Minibinder variants against a nucleotidyltransferase

Target, a nucleotidyltransferase: MTDDRMYLQDILDRFSRIEVYTKGGKTEFLQSSLIQDGVIRCFEVIGEAVKLLSPELRQTYSDIPWRRIAGFRDVLIHNYAGINLEEVWNVVEYNLPDLKSKIVQILSK

Starting minibinder: ETPKDALEKLAVWLFSNPKADRPADDAVQDVLEDPGATRGEQAAVVERVFEANRETLGGNPRFRSLVARALEVIAQ

A model of the two together, with the target as the first chain:
Amino acid sequence: MTDDRMYLQDILDRFSRIEVYTKGGKTEFLQSSLIQDGVIRCFEVIGEAVKLLSPELRQTYSDIPWRRIAGFRDVLIHNYAGINLEEVWNVVEYNLPDLKSKIVQILSK
Amino acid sequence: ETPKDALEKLAVWLFSNPKADRPADDAVQDVLEDPGATRGEQAAVVERVFEANRETLGGNPRFRSLVARALEVIAQ
Repeated sequence: MTDDRMYLQDILDRFSRIEVYTKGGKTEFLQSSLIQDGVIRCFEVIGEAVKLLSPELRQTYSDIPWRRIAGFRDVLIHNYAGINLEEVWNVVEYNLPDLKSKIVQILSK
Repeated sequence: ETPKDALEKLAVWLFSNPKADRPADDAVQDVLEDPGATRGEQAAVVERVFEANRETLGGNPRFRSLVARALEVIAQ
């Protein structure tokens, strides 16, 4: 048995940090390198935690796009300068709430 | 710009769009994670992504631009 619950808690904590950092909205996010760097760092931690989750947990909750999350982190590390920040914002705005809710559900069991 | 760079940009956009077809997106990840992926395999996965998303996203200018650019770079 791996430490899946510890990694899930790390993921949840970082999703919550992203929400705090981005409370000011899209315009503030696009204009502030400090907020951008904080969000990207959170996704870096999230993606690493996802890679450490057991294959069994990831298969059980296969409705969560684990590969996409880990792949997103890899692109942020390799190609940050080529990334469209509006697309990063779209991940925060449209994906994060559903992903966070699913992590909360796993941890409530 | 390399084929990997172009594929990465496409992958980020697909993740940013909740309507994107997930099995085709996973296929992009397979190619990105394979250091031995050929230009033919890279082109095939981009074409698969376009076909899987044609009806929902085929009218999207950013999607079409990313697909076209990836195929252009892969062909170089």

All structures and outcomes here are computed predictions, and none has been tested by experiment.

1. When it comes to F15N, predicted binding to the target gets worse. In the parent, Phe15 on the binder's first helix rests against the target's Arg68, Ile69, Phe72 and Val91, and its backbone hydrogen bonds to Asn95. The mutant cannot be placed on the target with confidence. A small polar amide is probably a poor substitute for an aromatic ring on this largely hydrophobic patch. The starting design remains the parent.

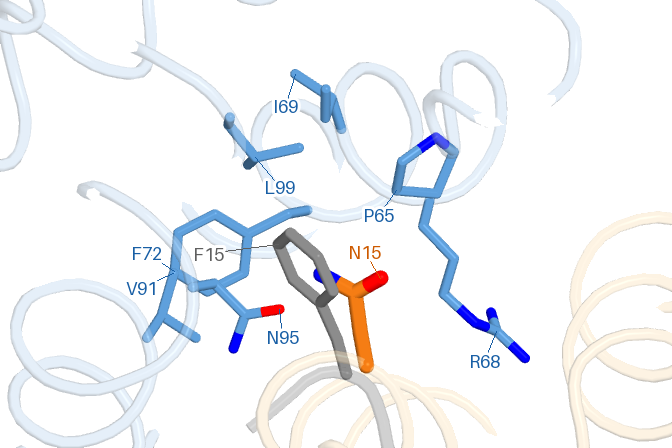
F15N laid onto the parent's pose, with the old side chain in gray, the new one in orange and target residues including Arg68, Ile69, Phe72 and Val91 in blue. Each close-up shows one of several predicted models, with close polar atoms joined by dashes; a bond that most other predictions lack is treated as absent in the text.

2. With W13F, the modelled complex seems much more tightly bound. Position 13, on the binder's first helix, lies against the target's Glu87 with either ring, while elsewhere the binder's Gln29 gains a contact with the target's Arg67. The local contacts do not explain so large a gain, though shedding the bulky indole may let the binder settle better. This mutant becomes the parent.

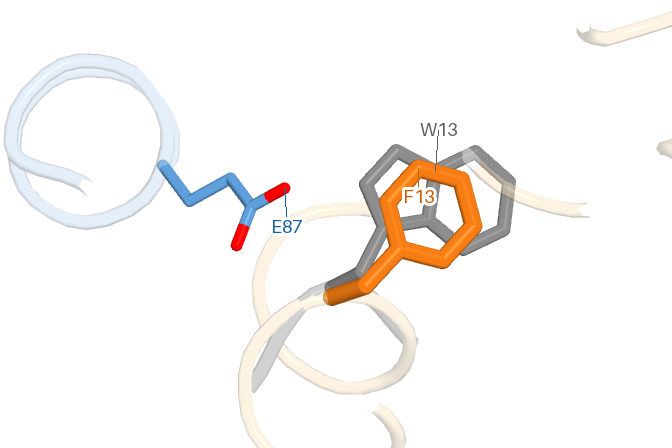
W13F beside the target's Glu87.

3. The variant carrying S16W and R22Y shows greatly reduced predicted binding. In the parent, Ser16 on the first helix touches the target's Glu87, and Arg22 on the second touches its Pro65. No reliable pose emerges with the two aromatic replacements. Tryptophan may be too large for the space that serine occupies, but the effects of the edits cannot be separated, and neither is kept.

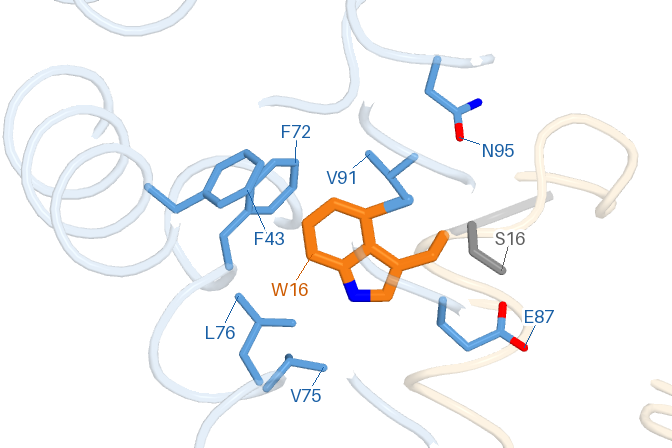
S16W with nearby target residues, including Phe72, Val75, Glu87 and Val91.

4. D26Y appears to have little effect on predicted binding. Asp26, on the binder's second helix, only grazes the target's Arg67, whereas tyrosine lies against both Arg67 and Arg68. The binder's Gln29 also gains a hydrogen bond to the backbone of the target's Arg67. Aromatic rings often stack well on arginine, yet the added contact brings no clear benefit here, and the parent keeps Asp26.

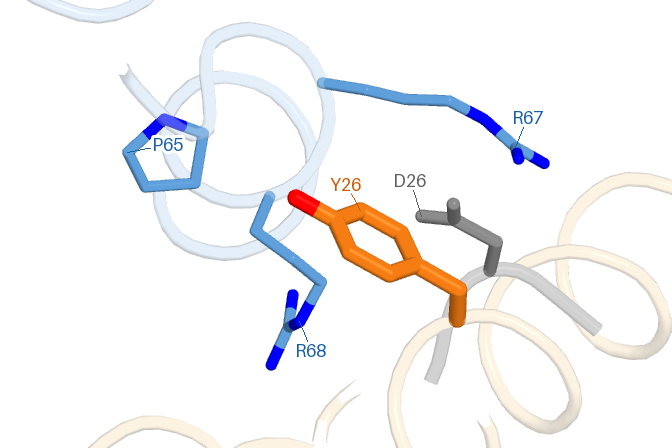
D26Y with the target's Pro65, Arg67 and Arg68.

5. Due to A11W, the predicted interaction is strongly reinforced. Ala11, on the binder's first helix, has no lasting contact with the target, while tryptophan reaches the target's Arg68, Gly71, Phe72 and Val75. Glycine leaves room on a helix surface, and the broad indole plausibly fills it while covering the hydrophobic neighbours. Elsewhere, binder Gln29 gains a hydrogen bond to the backbone of target Arg67, and binder Arg62 meets target Asn84. Binder Phe15 loses its backbone hydrogen bond to target Asn95, and binder Asp25 stops packing against target Arg68. This mutant becomes the parent.

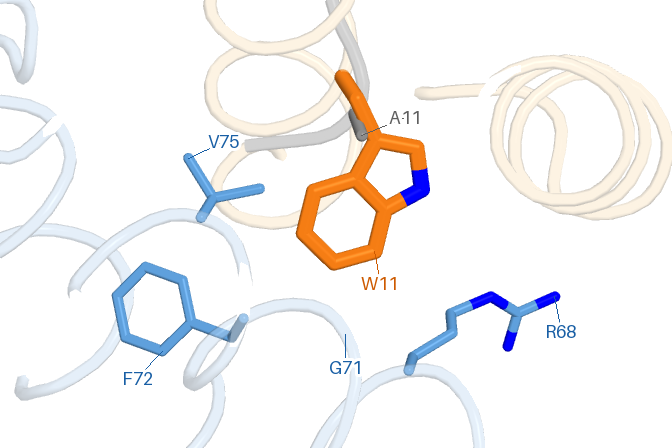
A11W with the target's Arg68, Gly71, Phe72 and Val75.

6. The edit is F13N, and the binder's predicted hold on the target is neither tighter nor looser. Asparagine touches the target's Glu87 as phenylalanine does, and adds a hydrogen bond to it. Since a small polar residue serves about as well, binder position 13 does not seem to need an aromatic ring. The parent stays as it is.

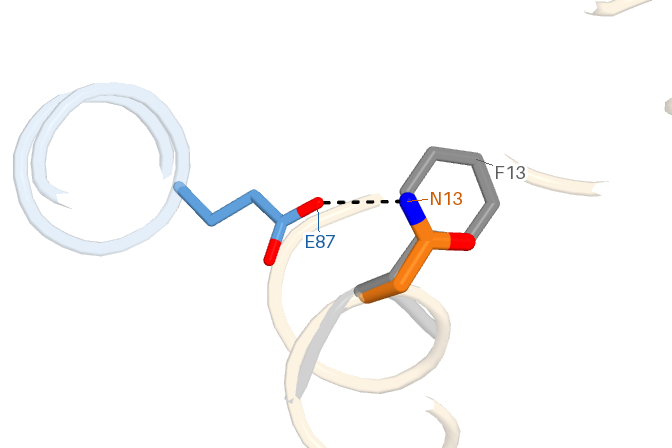
F13N beside the target's Glu87.

7. When it comes to Q29E, predicted binding gets much worse. Gln29, on the binder's second helix, lies against the target's Arg67 and hydrogen bonds to its backbone. Glutamate keeps the packing but trades that bond for a salt bridge with the same residue, and the binder's Glu33 is no longer close to the like charge of the target's Asp74. These changes could look favorable, so the size of the loss is hard to explain. One possibility is that the site needs a hydrogen bond donor, which an amide supplies and a carboxylate does not. Gln29 stays.

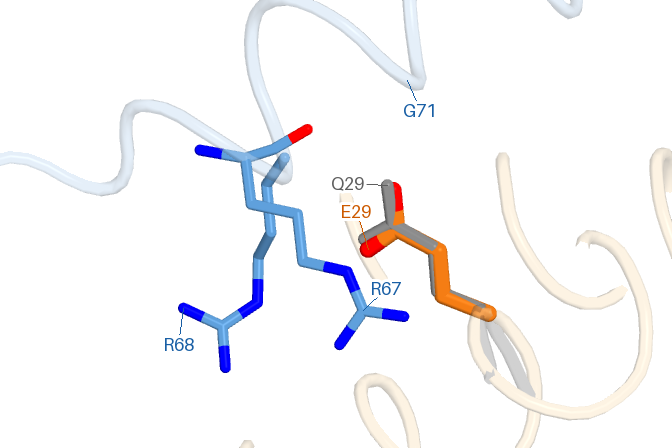
Q29E with the target's Arg67, Arg68 and Gly71.

8. With K4R, the modelled complex seems about as tightly bound as before. Lys4, near the start of the binder's first helix, leans on the target's His78, and arginine does the same. Both side chains are long and positively charged, which probably makes them interchangeable here. The parent keeps Lys4.

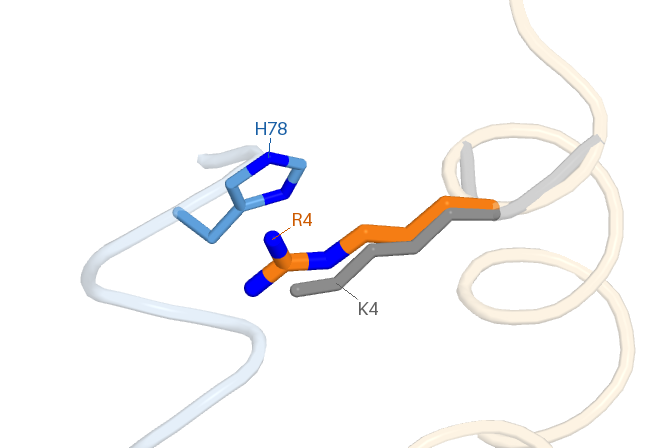
K4R beside the target's His78.

9. The variant carrying F15D and D26Q shows sharply reduced predicted binding. In the parent, Phe15 sits against the target's Arg68, Phe72 and Val91, and Asp26 now forms a salt bridge with that same Arg68. The mutant has no dependable placement on the target. Putting a carboxylate on a hydrophobic patch is likely to be costly, in line with F15N, but removing the charge at binder position 26 may also contribute. Neither edit is carried forward.

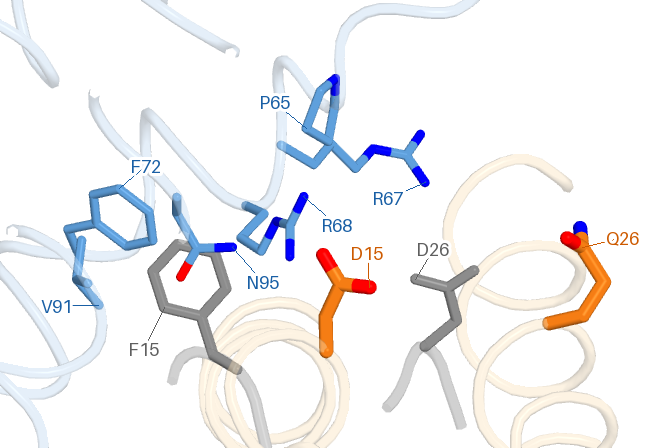
F15D and D26Q with target residues including Arg67, Arg68, Phe72 and Val91.

10. Together, F13K and D25L appear to improve predicted binding. The binder's Lys13 keeps the contact with the target's Glu87 and brings a complementary charge, although no salt bridge is seen. On the second helix, Leu25 packs against the target's Arg68, where Asp25 forms a salt bridge in the parent. Binder Trp11 loses its contact with target Val75, and binder Arg22 loses a backbone hydrogen bond to target Arg68. Leucine may suit the aliphatic stretch of the arginine side chain, but this mutant alone cannot assign the gain to either edit. Both enter the parent.

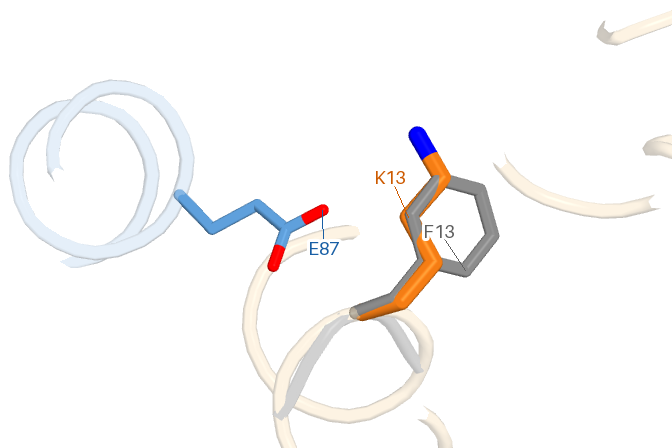
F13K beside the target's Glu87.

11. After K9M, the predicted interaction is essentially undisturbed. Lys9, on the binder's first helix, lies over the target's Gly82, and methionine makes the same contact. A flexible chain of similar length seems sufficient, with or without a positive charge. The parent keeps Lys9.

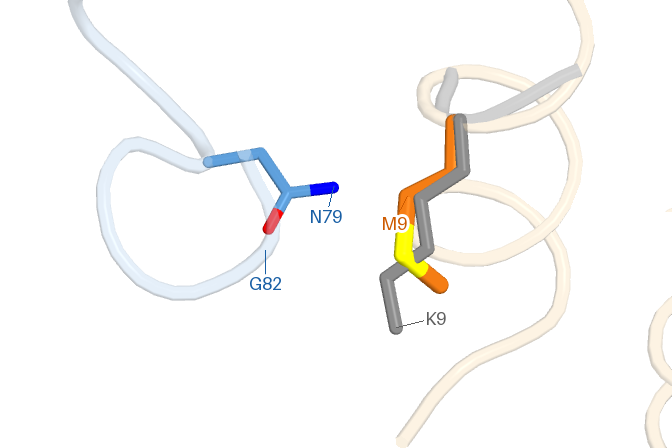
K9M with the target's Asn79 and Gly82.

12. The edits are K13Q and S16K, and the binder's predicted hold on the target is far looser. Lys13 and Ser16 of the parent both touch the target's Glu87, and the mutant yields no trustworthy pose, even though lysine might be expected to suit an acidic neighbour. Position 13 has accepted quite different residues, while both mutants that enlarge Ser16 fare badly. Crowding at position 16 is therefore a reasonable guess, though neither mutant isolates it. The parent is unchanged.

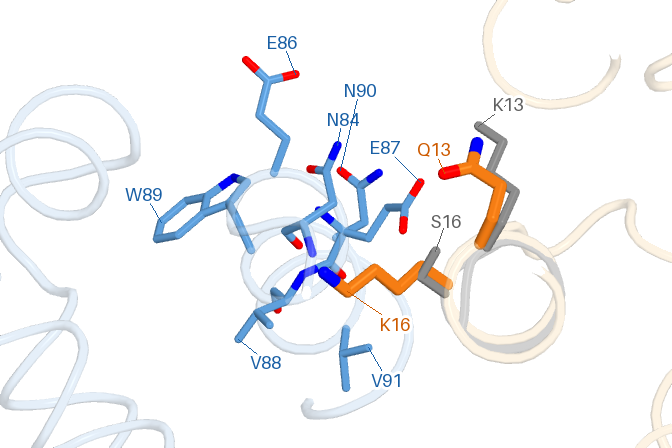
K13Q and S16K laid onto the parent's pose, with target residues including Asn84, Glu87, Asn90 and Val91.

13. When it comes to R22G, predicted binding stays about where it was. The binder's Arg22 presses against the target's Arg68, which puts like charges close together. Glycine gives up that packing and makes a backbone hydrogen bond to Arg68 instead. The lost contact and glycine's low helix propensity may offset the new bond and the relief of repulsion. Arg22 is retained.

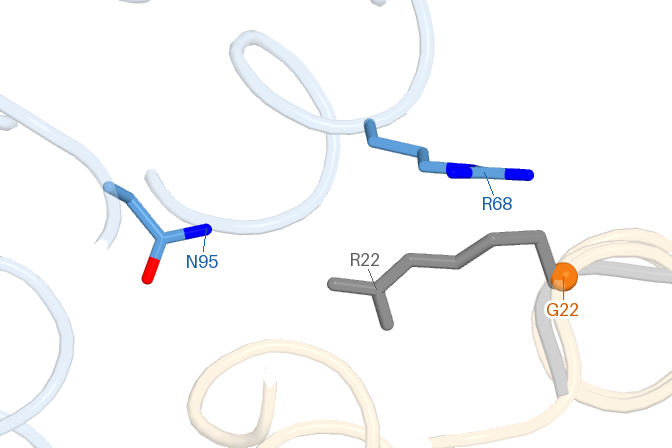
R22G with the target's Arg68 and Asn95.

14. With V12K, the modelled complex seems much more loosely bound. Val12 lies between Trp11 and Phe15 on the binding face of the binder's first helix, against the target's Phe72 and Val75. With lysine there, the binder's position on the target becomes uncertain. The likely cause is that a long, charged side chain fits poorly and loses access to water in a site suited to a compact hydrophobic one. Val12 stays.

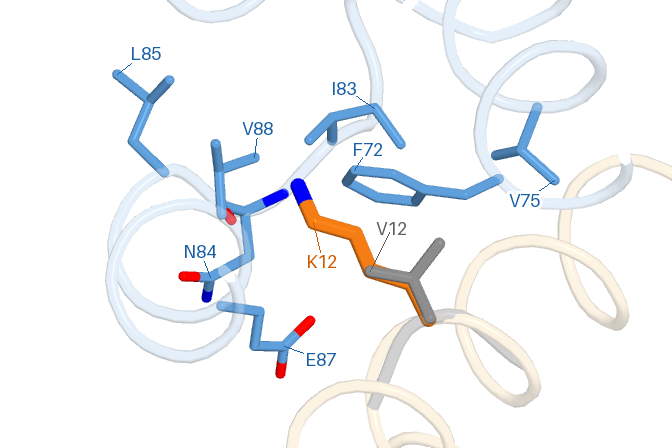
V12K laid onto the parent's pose, with target residues including Phe72, Val75, Ile83 and Glu87.

15. The K13N variant shows essentially unchanged predicted binding. Asparagine keeps the contact with the target's Glu87 and adds a hydrogen bond, as in mutant 6. It has now matched both phenylalanine and lysine at binder position 13, which suggests indirectly that the gain in mutant 10 owes more to D25L than to F13K. The parent keeps Lys13.

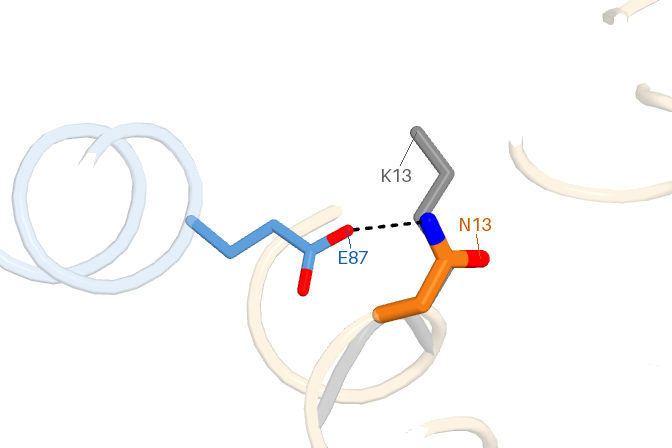
K13N beside the target's Glu87.

16. K9R appears to have no real effect on predicted binding. Arginine covers the target's Gly82 just as lysine does, and its guanidinium group finds no new partner. Together with K9M, this suggests that binder position 9 is indifferent to the tip of a long, flexible side chain. The edit is not kept.

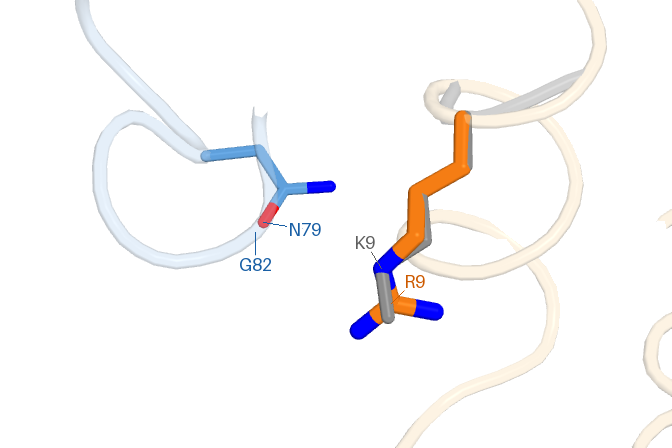
K9R with the target's Asn79 and Gly82.

17. Due to D26L, the predicted interaction is severely undermined. Leucine still touches the target's Arg68 but cannot form the salt bridge that the binder's Asp26 makes, and binder Asp5 loses a backbone hydrogen bond to target Asn79. D26Y also removes the charge, without a penalty, but in an earlier parent where Asp26 has no such bridge. The acid therefore seems to matter once it pairs with Arg68, although tyrosine may also be a better partner for arginine than leucine is. Asp26 stays.

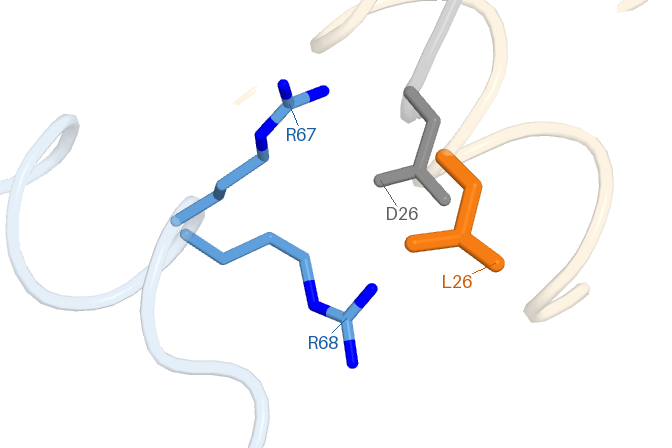
D26L with the target's Arg67 and Arg68.

The best design overall is mutant 10, which differs from the start by A11W, W13K (by way of W13F) and D25L. It is predicted to bind far better than the starting design, and its interface is modelled with confidence.

Final minibinder: ETPKDALEKLWVKLFSNPKADRPALDAVQDVLEDPGATRGEQAAVVERVFEANRETLGGNPRFRSLVARALEVIAQ

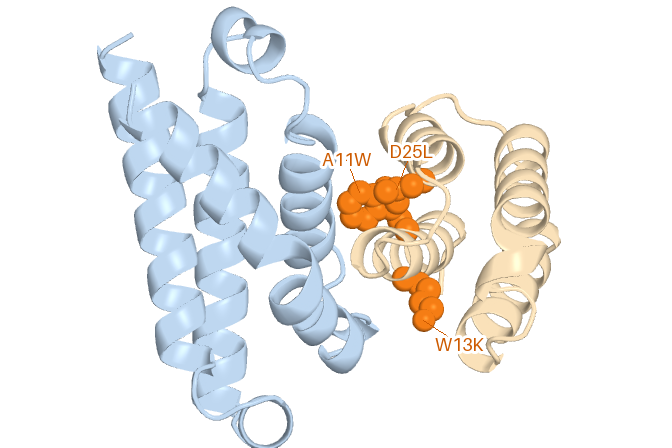
The final complex, with the target in pale blue, the binder in pale orange and the side chains that differ from the start as orange spheres.

Against this target, the predictions favor a hydrophobic face on the binder's first helix, centred on the target's Phe72. It consists of a large aromatic residue at position 11 over the target's Gly71, a compact hydrophobic residue at 12 against its Val75, and phenylalanine at 15 reaching its Val91. On the second helix, they favor partners for the target's arginines: glutamine at 29 for the backbone of Arg67, and aspartate at 26 and probably leucine at 25 for Arg68. The binder's Asp30 and Glu33 also form salt bridges with target Arg67, and its Glu8 hydrogen bonds to target His78 and Asn79, but no mutant tests these.

Binder positions 4, 9, 13 and 22 allow some variety, although tryptophan is disfavored at 13. The predictions argue against lysine at 12, small polar or acidic residues at 15, glutamate at 29 and leucine in place of a salt-bridged Asp26. More tentatively, they favor keeping position 16 small.